# Nanobody variants against the lipid A deacylase PagL

The nanobody covered a surface of PagL, the lipid A deacylase of Bordetella bronchiseptica, where a hydrophobic patch on the strands lies beside a cluster of polar side chains and a loop with exposed backbone. All structures and outcomes described here were computed, and none was checked by experiment.

Target sequence: CATAQAQPTQGGVSLHYGIGDHYQRVTLNYETPTLWSHQFGGNWGRLDLTPELGASYWWADGSRSPGHVWQASAIPMFRWWTGERFYIEAGIGATVFSSTSFADKRIGSAFQFGDHIGLGFLLTPSNRIGLRYSHFSNAGIKEPNPGLDIVQLTYTYQF

Starting nanobody: EVQLLESGGGEVQPGGSLRLSCAASGFILILSIMHWYRQAPGKQREWVSTILGFWLILYASSVKGRFTISRDNAKNTLYLQMSSLRAEDTAVYYCAKIDGGSSSGRNPGYWGQGTLVTVKP

Co-folded model of the target and the binder:
């Protein structure tokens, strides 16, 4: 039978729910099969590169305008499995918003970068939960560049 | 501490080439969003190119096809290969590390001192 060990994924589907500065985000996310993997010596674990493709919907509390925005994202995500069940992740991705404003913020461009850091835990061979912080900005390419922040709870079914 | 040091500027004839370097310390280039900007005398600073990790490269329309951004991870050095240079490319060129937005509580950016490129008629 399958063990609850950290292994390179064959792909997966995730749901993310996030909360930011009086706005929320939900994401349907696809993980490709892991493209690259490096096993460290000793008991230092494994580093995986696993691309993610996501579609997200954001909505804002109150009367802020626009009150919602759609987003599509691509993230080459590095995951460091420090043991059998726990990982730390980081990645910088590209994303496109459906508008250049959201929640009374002008964000400069529809194209943005996403900075992601998080951690997660393998509950069973197929089920992960995690916590991810994301910061979206155009990285100074166009003004204004205030940024959007969100902290997310993630659930992933991995194949 | 983050430090960026540009080099490789100089005088060149129209149609010529130069390669600019940006030696980085205090951080890992492939984990950062790195940029080149330029500022001609009396003009506002203009974005030139961006490199994100190993997979995304962007150029301003004014330099696309003539300039190539690249990185040497072993030397932690960013490059801008400039070719088919024109008089309007004369400027001080800066490399920059800018990873986020102004409201995030992050540093808004780290900049080098600049290196002058002069394209003589």
């Amino acid at each position: 039978c399958a063990t609850a060990q950290a292994q390179p994924t064959q792909g997966g589907v995730s749901l993310h729910y996030g909360i930011g500065d009086h706005y929320q985000r939900v994401t349907l996310n696809y993980e490709t099969p892991t493209l690259w993997s490096h096993q460290f010596g000793g008991n230092w674990g494994r580093l995986d590169l696993t691309p993610e493709l996501g579609a997200s919907y954001w909505w804002a509390d109150g009367s802020r305008s626009p009150g919602h925005v759609w987003q599509a994202s691509a993230i080459p995500m590095f995951r460091w499995w420090t043991g059998e069940r726990f990982y730390i992740e980081a990645g910088i991705g590209a994303t496109v918003f459906s508008s250049t404003s959201f929640a009374d913020k002008r964000i400069g461009s529809a194209f943005q970068f996403g900075d992601h850091i998080g951690l997660g835990f393998l509950l069973t061979p197929s089920n992960r939960i995690g916590l991810r912080y994301s910061h979206f900005s155009n990285a100074g390419i166009k003004e204004p560049n205030p940024g959007l922040d969100i902290v997310q709870l993630t659930y992933t079914y991995q194949f | 501490e983050v430090q960026l040091l540009e080099s490789g500027g100089g005088e060149v004839q129209p149609g010529g080439s130069l390669r600019l370097s940006c030696a980085a310390s205090g951080f890992i280039l492939i984990l950062s969003i790195m940029h080149w900007y330029r500022q001609a005398p009396g003009k506002q600073r203009e974005w030139v190119s961006t490199i994100l990790g190993f997979w995304l490269i962007l150029y301003a329309s004014s330099v696309k096809g003539r300039f190539t951004i690249s990185r040497d991870n072993a030397k932690n050095t960013l490059y801008l290969q400039m070719s088919s240079l024109r008089a309007e490319d004369t400027a001080v060129y800066y490399c920059a590390k800018i990873d986020g937005g102004s409201s995030s509580g992050r540093n808004p950016g780290y900049w080098g001192q600049g290196t002058l490129v002069t394209v003589k008629p």

Numbering is sequential along each chain and follows no antibody scheme. Initially, the binder's CDR1 and CDR2 covered the hydrophobic patch, including target Pro76, Ile92, Phe111 and Phe113. Its framework residues Tyr37 and Trp47 met target Gly140 and Ile141, while CDR3 ran along target His135, Asn145 and Pro146.

## 1. R106S

Arg106, in the binder's CDR3, rested against target His135. Replacing it with serine had a positive predicted effect, and the variant became the current lead. Ser106 made no lasting contact, but binder Gly101 and Ser103 gained hydrogen bonds to target Ser137 and Asp149, respectively. Removing the long side chain may have let the loop settle closer.

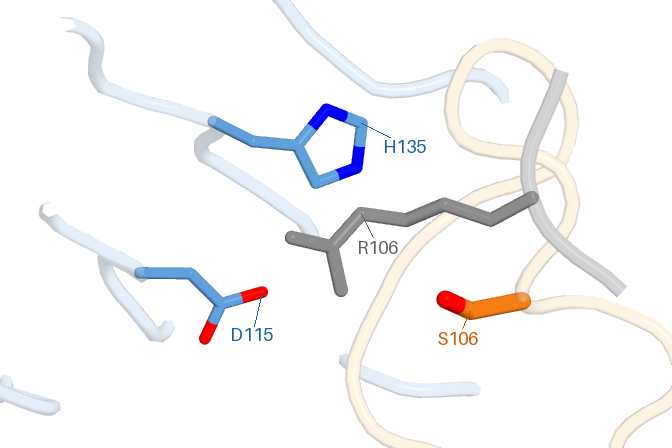
R106S beside target Asp115 and His135, with the old side chain gray, the new one orange and target residues blue. In every panel, a dashed line is a polar contact in that particular model; only those that persist from model to model count as bonds in the text.

## 2. G100L+G101L

Leucines replaced two CDR3 glycines whose backbones made hydrogen bonds, Gly100 to target Asn145 and Gly101 to target His135 and Ser137. The variant was predicted to bind worse than the current lead. The binder shifted, leaving its Leu100 grazing target Ile92 and Asp115 and its Leu101 without a stable partner. Added bulk probably kept this stretch of backbone from its polar contacts.

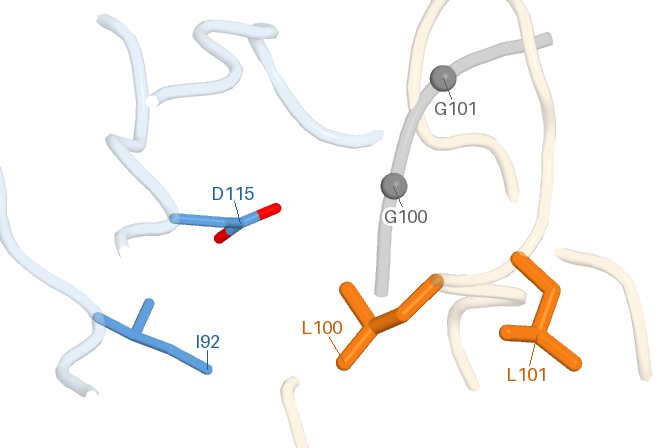
G100L+G101L near target Ile92 and Asp115, with the old binder overlaid on the new pose.

## 3. G100P+G101F

The same hydrogen-bonding glycines became proline and phenylalanine. The predicted effect was negative. The binder moved again, and neither new residue held a contact. Proline restricts the backbone and phenylalanine needs room, so either could have disturbed the loop.

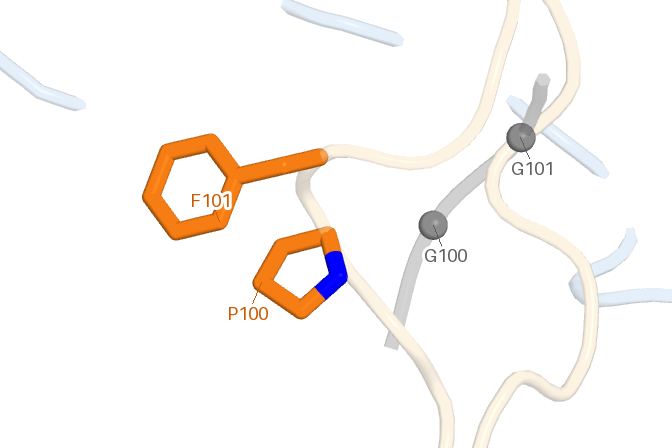
G100P+G101F with the old binder overlaid on the new pose and no target residue close enough to draw.

## 4. S103T+N107E

In CDR3, Ser103 hydrogen-bonded to target Pro146 and Asp149, while Asn107 only brushed target Asn145. With threonine and glutamate in their places, the design was predicted to bind far worse. It had no reliable placement on PagL. Threonine's branching or a negative charge near acidic target residues may have been responsible.

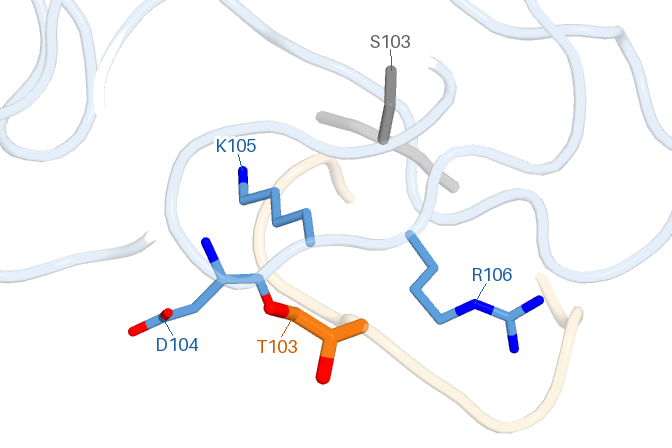
S103T with target Asp104, Lys105 and Arg106, the old binder overlaid on the new pose.

## 5. L58I+S104Q

This round altered CDR2 Leu58, which lay against target Phe111, and CDR3 Ser104, which touched and hydrogen-bonded to target His135. The predicted effect was strongly negative. The binder's position became uncertain, so contacts could not show whether the reshaped hydrophobic side chain or the longer polar one mattered more.

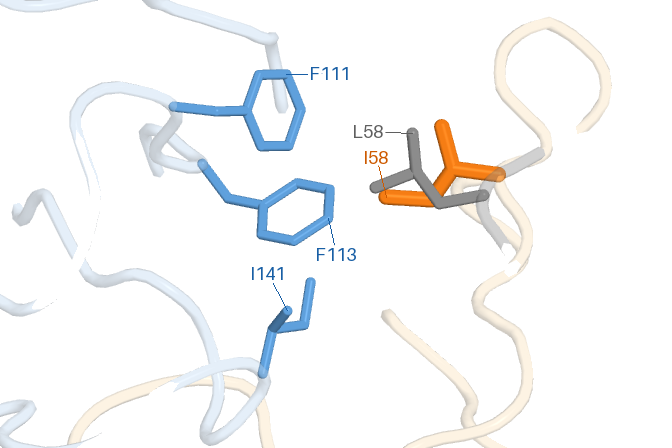
L58I with target Phe111, Phe113 and Ile141.

## 6. S104L

Leucine alone replaced binder Ser104, the hydrogen-bond partner of target His135. Predicted binding was much worse, and no dependable arrangement emerged. Leucine is larger and has no hydroxyl, suggesting that this loop conformation relied on a small polar residue here.

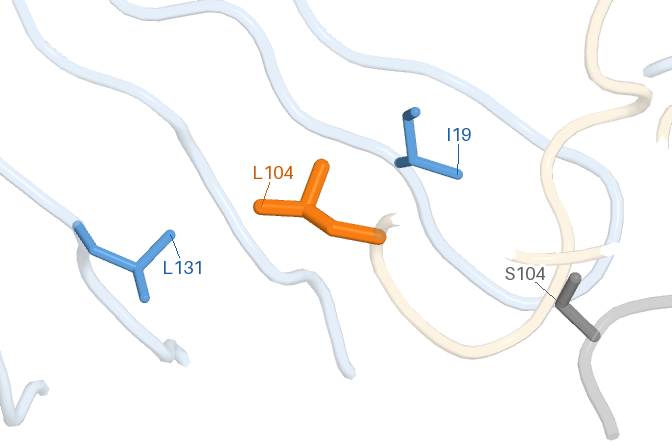
S104L with target Ile19 and Leu131, the old binder overlaid on the new pose.

## 7. G101Y

Binder Gly101, whose backbone bonded to target His135 and Ser137, became tyrosine. This variant was predicted to bind far worse and could not be placed with confidence. Together with rounds 2 and 3, it suggested that position 101 had little room for bulk or needed glycine's flexibility.

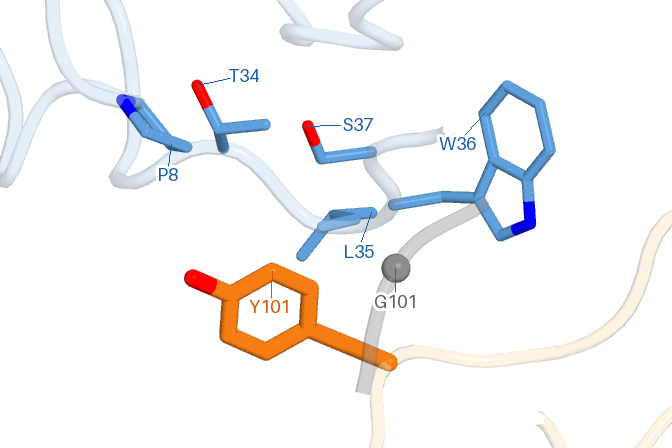
G101Y with target Pro8 and Thr34 through Ser37, the old binder overlaid on the new pose.

## 8. L56T+I98F

Leu56 in CDR2 leaned on target Phe111 and Phe113, and Ile98 in CDR3 on target Ala139 and Gly140. Introducing threonine and phenylalanine had a large negative predicted effect, leaving no credible pose. A hydroxyl may have suited the aromatic patch poorly, or the new ring may have crowded the target loop.

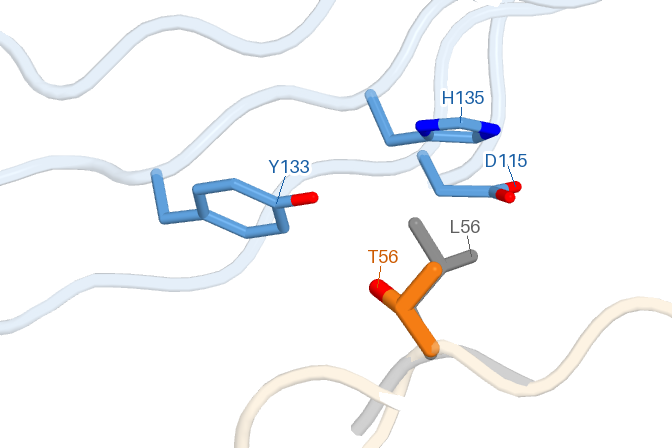
L56T with target Asp115, Tyr133 and His135, the old binder overlaid on the new pose.

## 9. L58A+S103T

Alanine replaced binder Leu58, which contacted target Phe111, and threonine replaced binder Ser103, which bonded to target Pro146 and Asp149. The pair was predicted to bind much worse, with its placement unresolved. Rounds 4 and 9 shared S103T, making it a suspect, but lost hydrophobic packing at position 58 was also plausible.

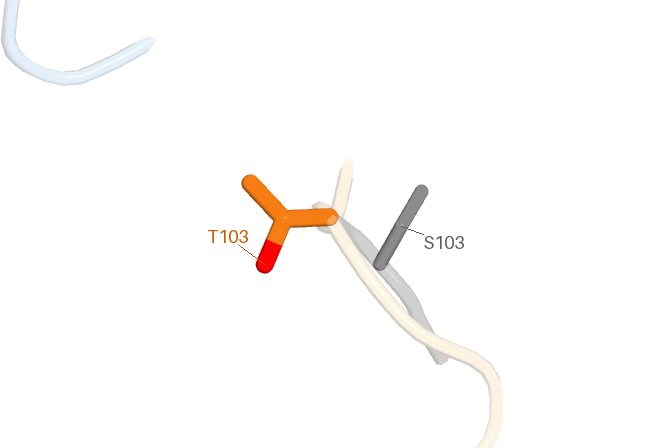
S103T with the old binder overlaid on the new pose and no target residue within drawing distance.

## 10. S104Q

Glutamine replaced binder Ser104 at target His135, this time alone. The predicted effect was again strongly negative, without a trustworthy pose. S104Q was therefore enough to account for round 5, leaving the effect of L58I unknown. Because glutamine can also form hydrogen bonds, size or geometry probably mattered in this lead.

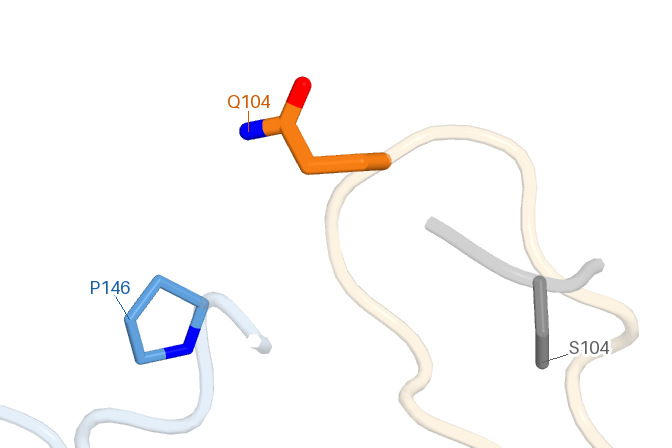
S104Q with target Pro146, the old binder overlaid on the new pose.

## 11. G100L+N107R

Both CDR3 positions met target Asn145, Gly100 through a backbone hydrogen bond and Asn107 only lightly. The design with leucine and arginine was predicted to bind better and became the current lead, retaining R106S.

Binder Arg107 formed a salt bridge with target Glu143 and a hydrogen bond to the backbone of target Asn145, whereas Leu100 scarcely reached target Asp115. The loop's contacts also changed: binder Gly105 gained backbone bonds to target Asn145 and Pro146, and Gly101 lost its bond to target His135. Charge pairing was a likely contributor, although neither replacement was tried alone.

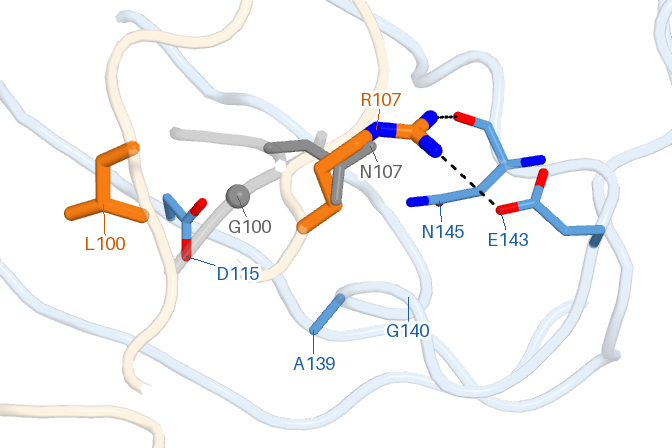
G100L+N107R with target Asp115, Glu143 and Asn145, the old binder overlaid on the new pose.

## 12. I33W

Ile33 in CDR1 sat among target Ile92, Phe113 and Ala139. With tryptophan there, predicted binding became far worse. No convincing pose remained, probably because the large indole did not fit the space that isoleucine had filled between strands and loop.

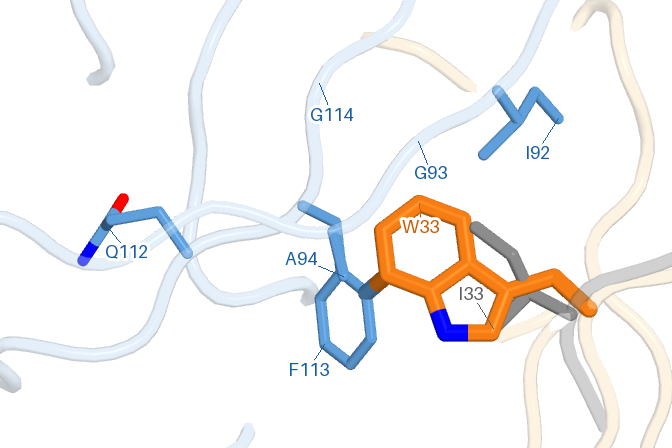
I33W with target Ile92, Ala94 and Phe113, the old binder overlaid on the new pose.

## 13. L56P+S104R

Binder Leu56 rested on target Phe111, while binder Ser104 now only skimmed target His135, Asn145 and Pro146. Replacing them with proline and arginine had a strongly negative predicted effect. The complex was too uncertain to interpret, though proline could have distorted the CDR2 backbone over the hydrophobic patch.

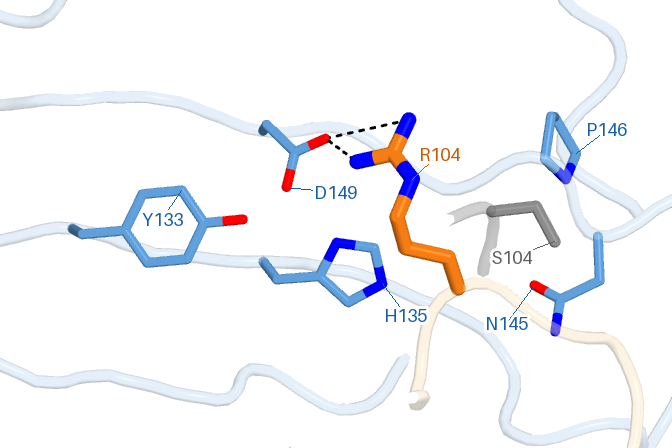
S104R with target Tyr133, His135, Asn145, Pro146 and Asp149.

## 14. L52V+R107S

This round shortened CDR2 Leu52, which lay on target Ile92 and Phe113, and CDR3 Arg107, the partner of target Glu143 and Asn145. The variant was predicted to bind far worse. Binder Val52 kept both hydrophobic partners, and Ser107 hydrogen-bonded to target Asn145, but the salt bridge disappeared, as did the backbone bond from binder Gly105 to Asn145. Losing arginine seemed the likelier cause, though valine may have contributed.

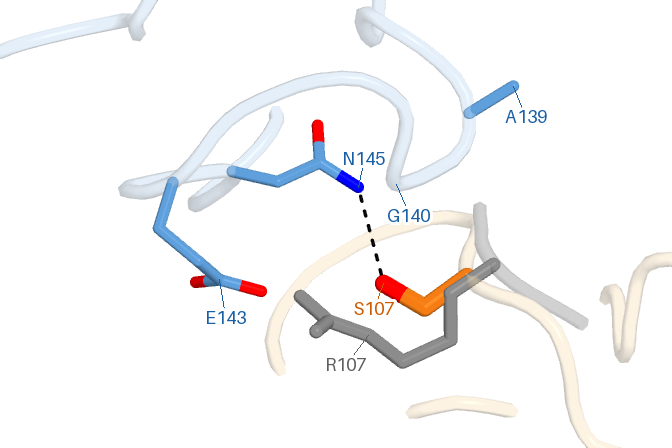
R107S with target Ala139, Gly140, Glu143 and Asn145.

## 15. L56V

Valine replaced CDR2 Leu56, which touched target Phe111. The predicted effect was positive, and L56V joined the earlier replacements in the current lead. Binder Val56 and Thr50 now both met target Phe113, and binder His35 regained target Ala139, although Trp55 lost target Gly93 and Ala94. A shorter side chain that remained hydrophobic may have seated CDR2 more snugly around the Phe113 ring.

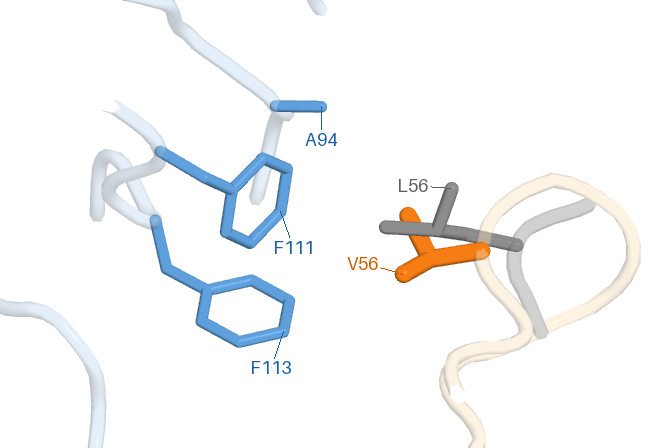
L56V with target Ala94, Phe111 and Phe113.

## 16. S104R

Binder Ser104, in glancing contact with target His135, Asn145 and Pro146, became arginine. Predicted binding was essentially unchanged, and the current lead kept serine. Arg104 only brushed target His135 and Pro146. The position had apparently become more tolerant once it no longer hydrogen-bonded to His135. This also pointed to proline as the problem in round 13, although the leads differed.

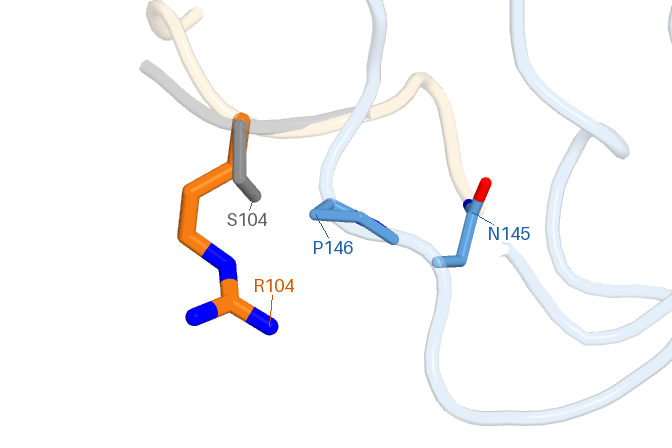
S104R with target Asn145 and Pro146.

## 17. S106N

By now, binder Ser106 hydrogen-bonded through its side chain to target Asp115 and His135, and through its backbone to target His135, Ser137, Ala139, Gly140 and Asn145. The asparagine variant was predicted to bind much worse. Asn106 retained only the Asp115 bond, and neighboring Gly105 traded its pairing with the target backbone for other hydrogen bonds. The larger amide probably pushed the loop out of a site that serine fitted closely.

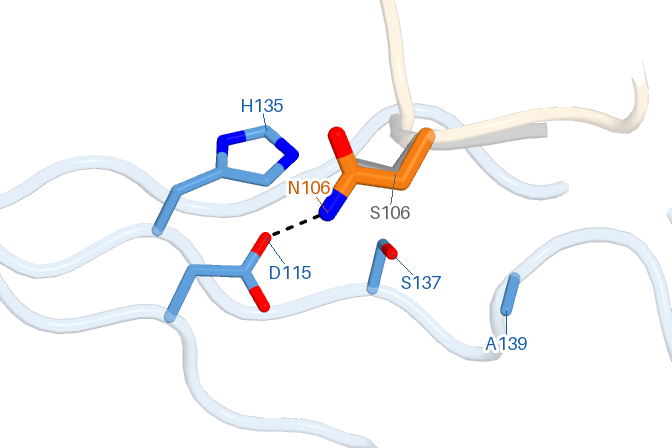
S106N with target Asp115, His135, Ser137 and Ala139.

## 18. T50F+I98D

Thr50 in CDR2 touched target Phe113, and Ile98 in CDR3 covered target Ala139. Phenylalanine and aspartate in their places had a large negative predicted effect, and the binder had no well-defined position. Crowding at the first site or a buried charge at the second could have explained it.

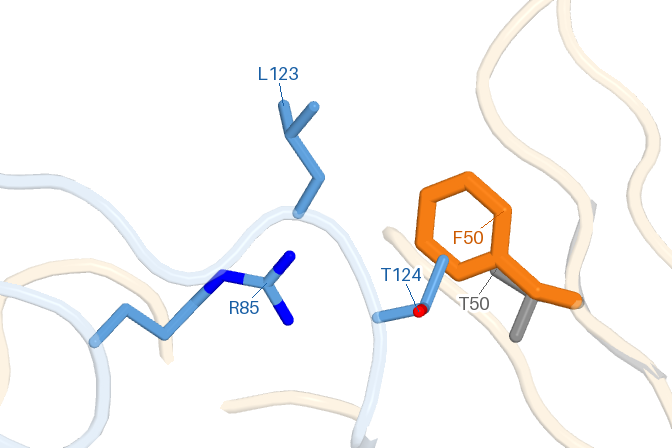
T50F with target Arg85, Leu123 and Thr124, the old binder overlaid on the new pose.

## What the predictions favored on PagL

The best design was the lead from round 15, carrying L56V+G100L+R106S+N107R. It was predicted to bind far better than the starting nanobody, with moderate confidence in the modelled interface.

Final nanobody: EVQLLESGGGEVQPGGSLRLSCAASGFILILSIMHWYRQAPGKQREWVSTILGFWVILYASSVKGRFTISRDNAKNTLYLQMSSLRAEDTAVYYCAKIDLGSSSGSRPGYWGQGTLVTVKP

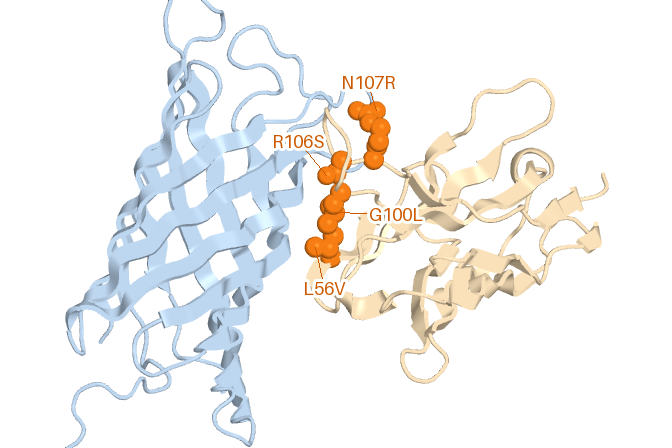
The final complex, with PagL pale blue, the nanobody pale orange and side chains that differ from the start as orange spheres.

Over target Ile92, Phe111 and Phe113, the predictions favored compact, mostly aliphatic binder residues: Ile33, Thr50, Leu52, Val56 and Leu58. Binder Ile98 played a similar role at target Ala139. Binder His35, Tyr37 and Trp47 held the target loop from Ala139 to Ile141, and Trp55 covered target Pro76, but these four were never varied.

On the polar side, the predictions favored a CDR3 able to bring its backbone close to the target, with glycine at 105, a small hydrogen-bonding serine at 106 and arginine at 107 opposite target Glu143. They argued against bulk at binder positions 33, 101 and 106, and at 104 while it bonded to target His135. Paired replacements suggested, less firmly, avoiding proline at 56, threonine at 103, an aromatic or acidic residue at 98, and loss of the positive charge at 107.